The starting design is a 121-residue nanobody that lies against a largely helical surface of the cell division protein ZapA from Pectinatus, using all three CDRs and part of its framework. The structures and binding outcomes described here are predicted by computation, not measured.

Target sequence: MENKLTIDIYGEQYPIKGDVDIEYMKELADVVDTKMRELVKKNQYLPIQRIGVLTALHLADDYFRLKKDYDDLIKLLDK

Starting design: EVQLVESGGGLVQPGRSLTLSCAASGFPVSLSIMTWYRQAPGKQRELVAFISGNRPYYADSVKGRFTISRDNAKNSIYLQMNSLRPEDTALYYCAARRPAGLARGENYDYWGQGTQVTVSS

Predicted complex (target, then binder):
Amino acid sequence: MENKLTIDIYGEQYPIKGDVDIEYMKELADVVDTKMRELVKKNQYLPIQRIGVLTALHLADDYFRLKKDYDDLIKLLDK
Amino acid sequence: EVQLVESGGGLVQPGRSLTLSCAASGFPVSLSIMTWYRQAPGKQRELVAFISGNRPYYADSVKGRFTISRDNAKNSIYLQMNSLRPEDTALYYCAARRPAGLARGENYDYWGQGTQVTVSS
């Protein structure tokens, strides 16, 4: 079933369309918004577009770290 | 500030049940790998269960008896322990494996203080 949702990230609105869980998308928006706010504090004169790219890089790194952590945990379960 | 607070431990007879709770703050449990570990006296800490996304995983020694679950609204995870045995006696720890949404310098593994489960007659 296709849903429409407008999420707010760092003061900007993004329409989302698709088969998506609304509460899940809100959680994703909160994660992105939080990361952007942290990076703005450390990079206070960078344009928001560059903060966006930097946020994406940090989240990509988190993804690879989580994948490694998941793989390690699977190994610990004797499987 | 990241905090994990376990509760629900106690002394129970073999065959009985307990539910452990772990309340998290400072990060979303829904976007993190959340784990339960246990450590009996004189033994190494062992992984009991973890939940990644909506999928639970269990050590063979507890499979079929224990259930890990997540409540995103309370930002908490649980361990339902059924058919408890004396060998389940341990200090049970909740842990977050490098939780999502934290700053780079704060992206470590975080542990609770543990809650004691004692299964004895």

Residues are numbered sequentially along each chain, not by an antibody scheme. The binder's Ile33, Leu47, Phe50, Ser52 and Tyr57 cover a mostly hydrophobic stretch of the target running from Leu66 to Leu77, within which target Asp69 forms a salt bridge with binder Arg97. In CDR1, Ser30 hydrogen-bonds to target Glu27 and Leu31 rests on target Val31. All mutations are in the binder, and each variant is built on the best design so far.

The first variant is Thr35Val + Phe50Trp + Arg97Asp. Thr35 in CDR1 grazes target Leu73, Phe50 in CDR2 sits against target Tyr70, Leu73, Ile74 and Leu77, and Arg97 in CDR3 pairs with target Asp69. Predicted binding deteriorates relative to the starting design, and the variant cannot be placed reliably. An acid facing Asp69 or an oversized ring at position 50 could be responsible, but the effects cannot be separated.

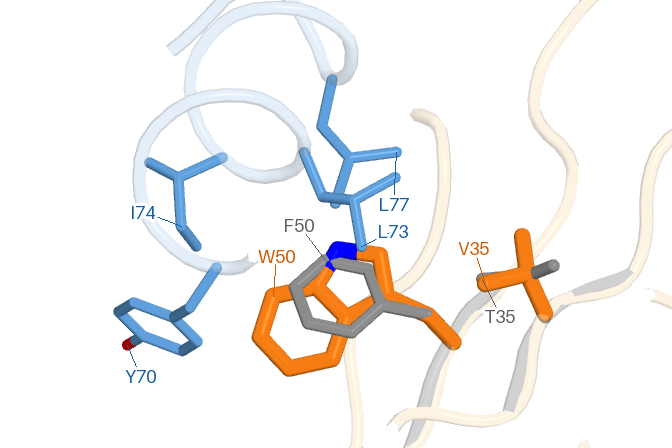
Phe50Trp and Thr35Val are overlaid on the earlier pose near target Tyr70, Leu73, Ile74 and Leu77, with old side chains gray, new ones orange and target residues blue. Each close-up shows one of several predicted models, with close polar atoms joined by dashes; some don't hold up in repeat predictions, and the text doesn't count them.

Tyr58Gln replaces a CDR2 ring that only brushes target Leu77. It would seem to leave predicted affinity where it was. Glutamine makes the same marginal contact, suggesting that the ring contributes little, and the mutation is not kept.

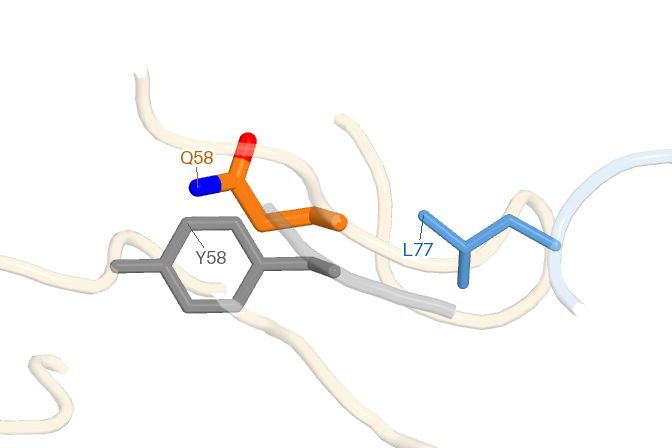
Tyr58Gln is shown beside target Leu77.

Leu31Val shortens the CDR1 side chain resting on target Val31. The predicted outcome is no change in affinity. Valine scarcely reaches target Val31, so that contact appears dispensable, and the starting design stands.

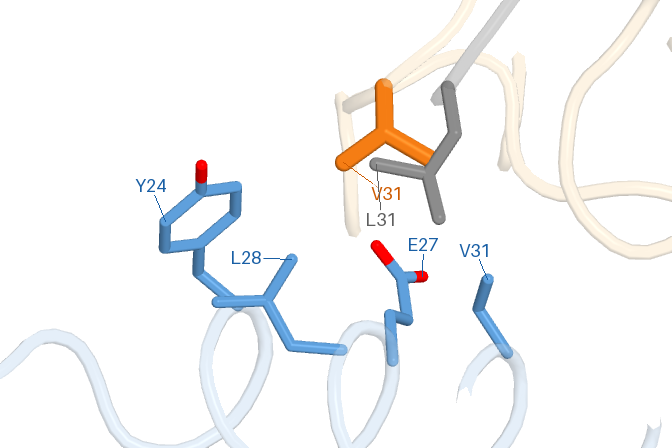
Leu31Val is shown with target Tyr24, Glu27, Leu28 and Val31.

Tyr57Phe + Arg104Phe alters a CDR2 tyrosine that hydrogen-bonds to target Tyr70 and lies against it and Ile74, along with a CDR3 arginine that skims target His58 and Asp61. Modelled binding weakens, and no dependable pose emerges. The missing hydroxyl and the exchange of a charge for a ring are both possible causes, and neither is isolated.

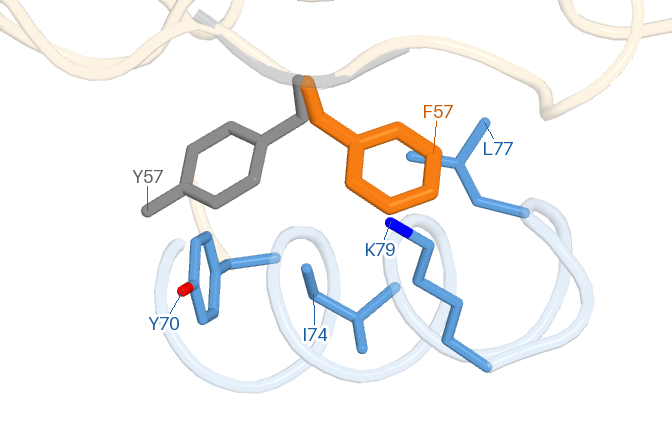
Tyr57Phe is overlaid on the earlier pose near target Tyr70, Ile74, Leu77 and Lys79.

Leu31His + Phe50Leu replaces the CDR1 leucine on target Val31 and the CDR2 ring that spans target Tyr70, Leu73, Ile74 and Leu77. The prediction is a loss of affinity, with no trustworthy placement of the binder, so the starting design remains the best design so far. Leucine may be too small to cover the hydrophobic patch beneath Phe50, although a polar histidine beside target Val31 could also contribute.

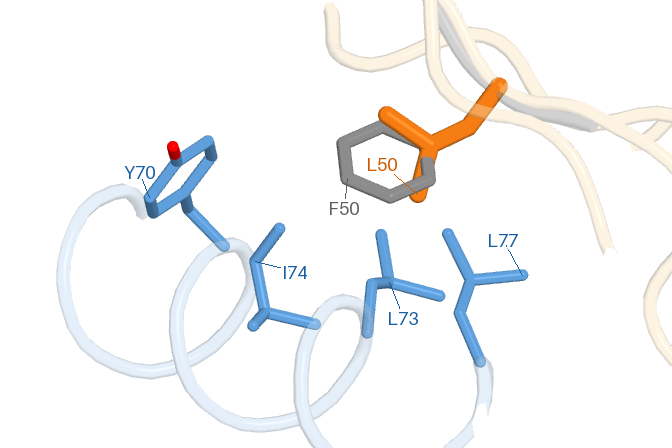
Phe50Leu is overlaid on the earlier pose near target Tyr70, Leu73, Ile74 and Leu77.

Tyr57Lys changes only the CDR2 tyrosine that engages target Tyr70 and Ile74. It appears to leave computed affinity higher, and the variant becomes the best design so far. Lysine keeps only the contact with Ile74, so neither the ring nor its hydrogen bond seems essential. A positive charge may suit this acidic target, but the contacts do not explain the gain.

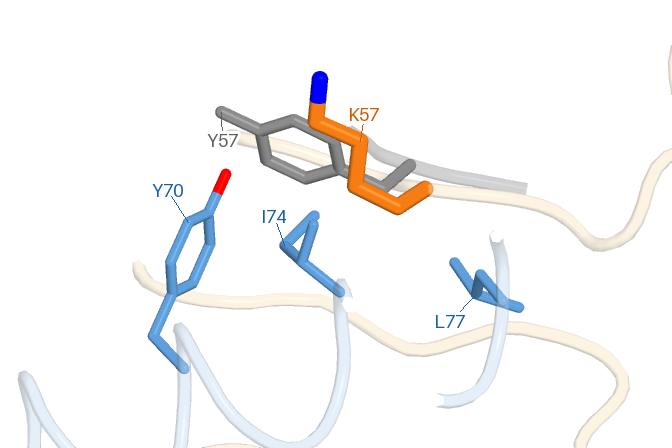
Tyr57Lys is shown with target Tyr70, Ile74 and Leu77.

Ser30Arg lengthens a CDR1 residue that has no consistent target contact in the Lys57 design. No change in affinity is predicted. Arginine lies against target Glu27 and forms a salt bridge with target Asp30, perhaps too exposed to repay the cost of fixing a flexible side chain. The variant is set aside.

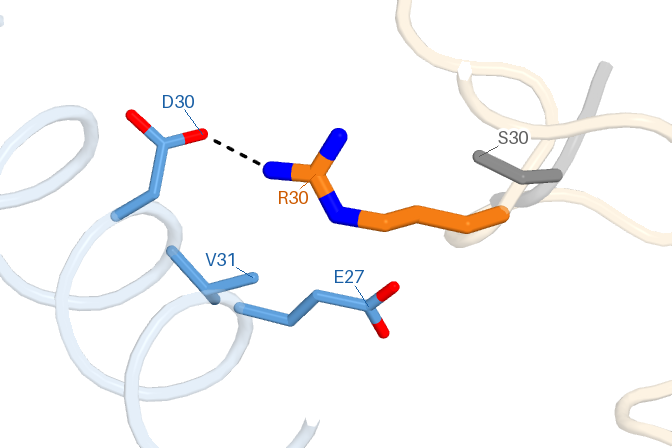
Ser30Arg is shown with target Glu27, Asp30 and Val31.

In Ser30Arg + Gly101Ala + Tyr108Arg, the serine and the CDR3 tyrosine lack stable partners, while the backbone of Gly101, also in CDR3, hydrogen-bonds to target Arg65. Predicted binding holds steady. Arg30 now pairs with target Asp21 and Glu27 and leans on Tyr24, Arg108 pairs with target Asp69, the Ala101 backbone bonds to target Asp62, and binder Leu102 meets target Val31. Why these additions bring no benefit is unclear, and the variant is not adopted.

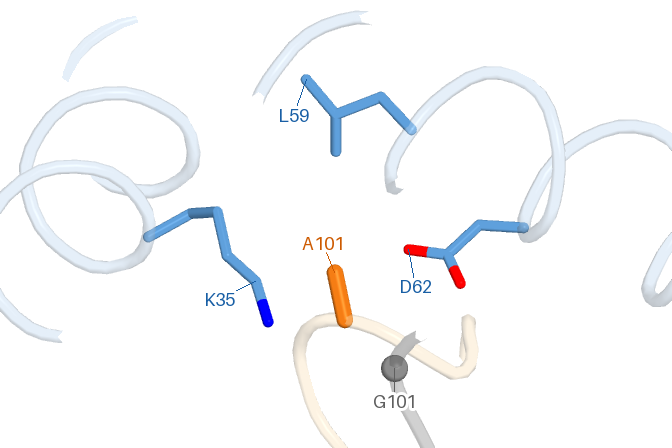
Gly101Ala is shown near target Lys35, Leu59 and Asp62, with the old binder overlaid on the new pose.

Ile33Met + Tyr58Phe changes the CDR1 residue seated among target Leu66, Asp69, Tyr70 and Leu73, and the tyrosine at the edge of target Leu77. The pair would seem to lower predicted affinity, leaving no reliable pose. Since position 58 tolerates glutamine, the likelier cause is the replacement of a compact, branched isoleucine by a longer, flexible methionine.

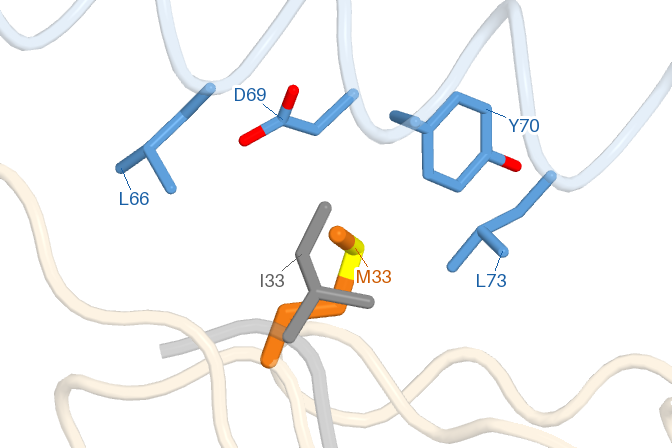
Ile33Met is shown with target Leu66, Asp69, Tyr70 and Leu73.

Arg55Met + Leu102His involves a CDR2 arginine that grazes target Tyr70 and a CDR3 leucine lying on target His58 and Asp61. The predicted outcome is unchanged affinity. Methionine remains peripheral, histidine finds no lasting partner, and binder Arg98 comes against target Asp69. The leucine's contacts seem minor or compensated, and neither mutation is retained.

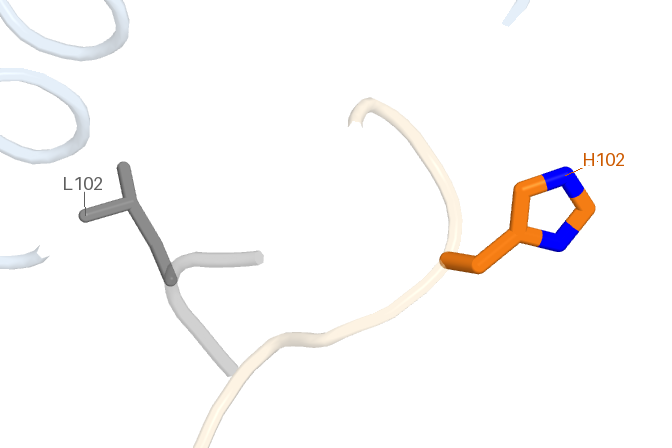
Leu102His is shown with the old binder overlaid on the new pose and no target residue near enough to draw.

Ala100Pro + Tyr108Arg changes two CDR3 residues, the first just reaching target Arg65 and the second without a steady contact. Predicted binding improves, and both mutations are carried forward. The pose shifts, with Pro100 against target Asp62 and Arg65 and Arg108 in a salt bridge with target Asp69. Binder Ser30 meets target Tyr24, and binder Arg55 and Gly101 gain backbone hydrogen bonds to target Tyr70 and Asp62, respectively, while binder Leu47 leaves target Leu73 and Leu76. Because the Arg108 bridge appeared earlier without a gain, proline may help by stiffening the loop, although it is not tested alone.

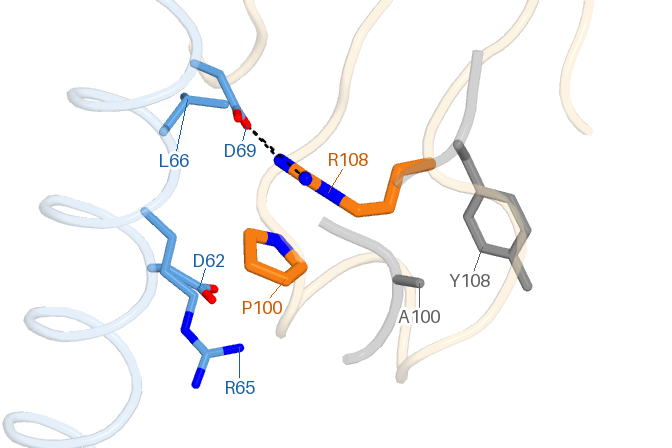
Ala100Pro + Tyr108Arg is shown near target Asp62, Arg65, Leu66 and Asp69, with the old binder overlaid on the new pose.

Arg97Leu + Pro100Ala + Arg104Ser replaces an arginine paired with target Asp69, the proline on target Asp62 and Arg65, and an arginine that brushes target Glu38. Computed affinity appears to stay where it was. Leu97 lies against target Asp69 and Leu73, while Ala100 and Ser104 have no steady partners. The recently gained contacts of binder residues 30, 55 and 101 disappear, but binder Thr35, Pro99 and Leu102 reach target Leu73, Leu66 and His58, respectively. Gains and losses plausibly cancel, and the variant is dropped.

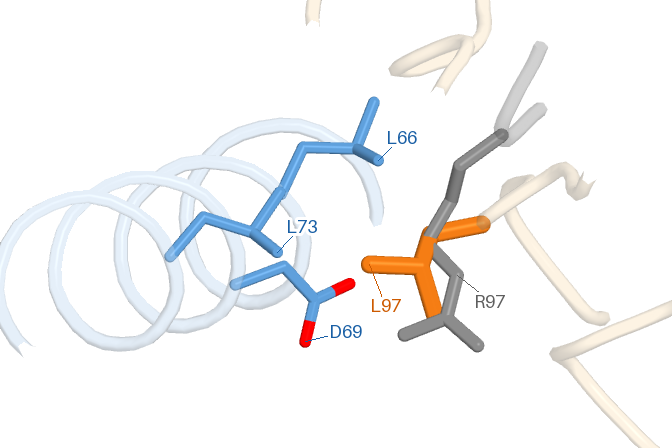
Arg97Leu is shown with target Leu66, Asp69 and Leu73.

In Ser30Arg + Arg98Val + Gly101Ile, the serine touches target Tyr24 and hydrogen-bonds to Glu27, the CDR3 arginine skims target Leu66, and the glycine backbone bonds to target Asp62. The prediction is a gain of affinity, and all three are kept. Arg30 bridges to target Asp21 and Glu27 while resting on Tyr24, and Val98 stays marginal. Ile101 preserves the backbone bond and nestles among target Val31, Lys35, Leu59 and Asp62. Binder Leu47 and Pro99 pick up target Leu76 and Leu66, while binder Leu31 loses target Val31 and binder Arg55 loses its backbone bond. Charge pairing and added packing may both contribute.

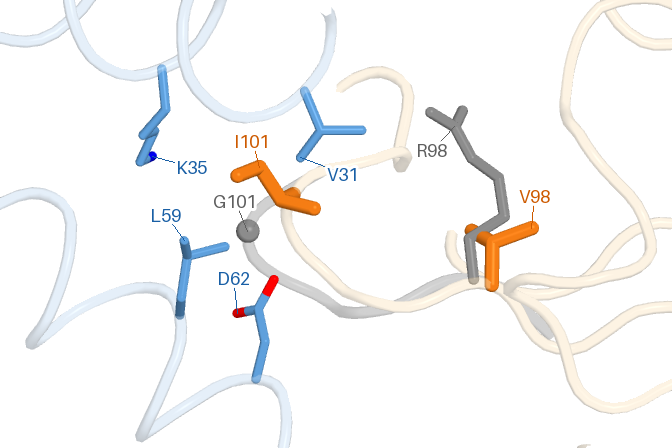
Gly101Ile and Arg98Val are shown with target Val31, Lys35, Leu59 and Asp62.

Arg30Glu + Tyr58Ala reverses the charge facing target Asp21 and Glu27 and trims the ring that grazes target Leu77. Predicted binding deteriorates sharply. Glu30 loses both salt bridges and sits close to the like-charged Glu27, whereas Ala58 still just reaches Leu77. The charge reversal is therefore the more probable cause.

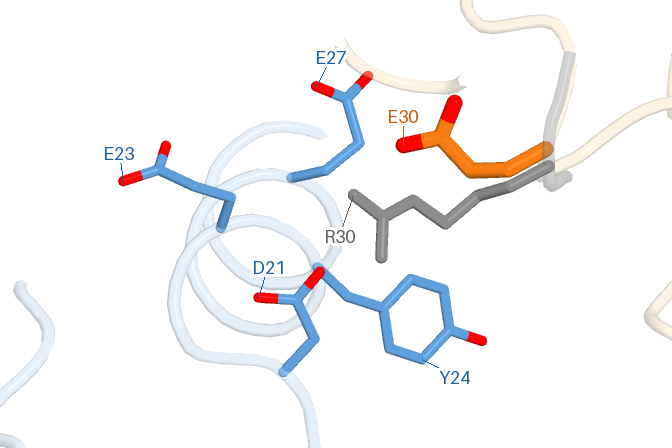
Arg30Glu is shown with target Asp21, Glu23, Tyr24 and Glu27.

Arg97Ile + Ile101Ala replaces an arginine paired with target Asp69 and the isoleucine lying among target Val31, Lys35, Leu59 and Asp62. It would seem to leave modelled affinity higher, and becomes the best design so far. Ile97 contacts target Asp69 and Leu73, and Ala101 keeps the backbone bond to Asp62. Binder Leu31 and Leu47 gain target Tyr24 and Leu73, respectively, while binder Pro99 leaves target Leu66. With binder Arg108 already pairing with Asp69, position 97 may be more useful for extending the hydrophobic contact, though either mutation could account for the gain.

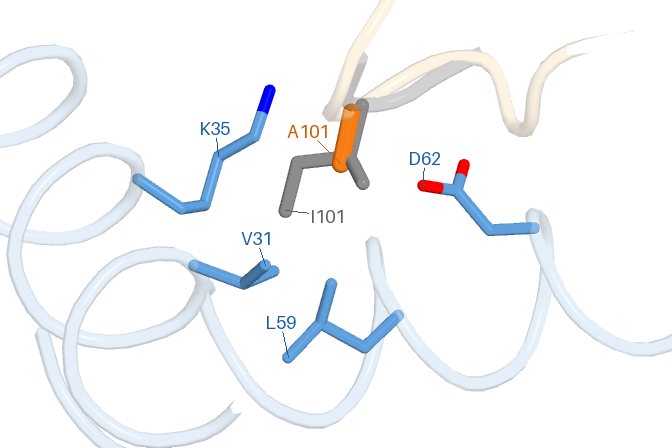
Ile101Ala is shown with target Val31, Lys35, Leu59 and Asp62.

Pro28Arg + Arg30Trp changes a CDR1 proline that brushes target Glu27 and the arginine engaging target Asp21, Tyr24 and Glu27. The predicted outcome is a large loss of affinity. Tryptophan lies on Tyr24 and Glu27 and hydrogen-bonds to the latter, but the salt bridges are gone and Arg28 does not replace them. Binder Leu31 loses Tyr24, while binder Pro99 gains target Asp62 and Leu66. Lost charge pairing is a likely reason, although removing the proline may also loosen the loop.

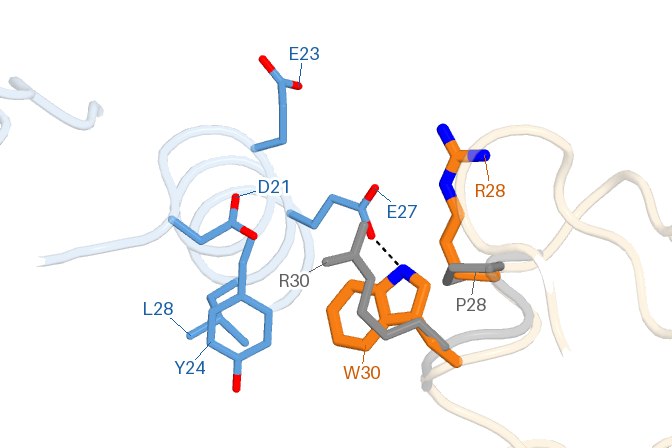
Pro28Arg + Arg30Trp is shown with target Asp21, Glu23, Tyr24, Glu27 and Leu28.

The best design overall is thus Ser30Arg + Tyr57Lys + Arg97Ile + Arg98Val + Ala100Pro + Gly101Ala + Tyr108Arg. It is predicted to bind far better than the starting design, with an interface modelled at moderate confidence.

Final design: EVQLVESGGGLVQPGRSLTLSCAASGFPVRLSIMTWYRQAPGKQRELVAFISGNRPKYADSVKGRFTISRDNAKNSIYLQMNSLRPEDTALYYCAAIVPPALARGENRDYWGQGTQVTVSS

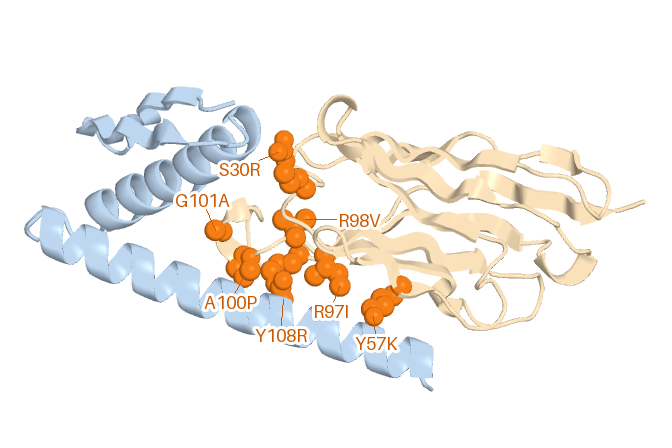
The final complex is shown with the target pale blue, the binder pale orange and side chains that differ from the start as orange spheres.

The predictions favor a binder that covers target Leu66, Tyr70, Leu73, Ile74, Leu76 and Leu77 with well-fitted hydrophobic side chains, here Ile33, Leu47, Phe50 and Ile97, with lysine preferred to tyrosine at neighboring position 57. Around this core they favor positive charges facing the target's acids: Arg30 for Asp21 and Glu27, and Arg108 for Asp69, although such bridges do not raise predicted affinity in every background. In CDR3 they favor Pro100 against target Asp62 and Arg65, and a backbone hydrogen bond from position 101 to Asp62, for which alanine suffices. They disfavor variants that put an acid at position 30 or 97, trade Arg30 for an aromatic residue, or reshape Ile33 or Phe50, with the caveat that each of these changes is seen only alongside other mutations.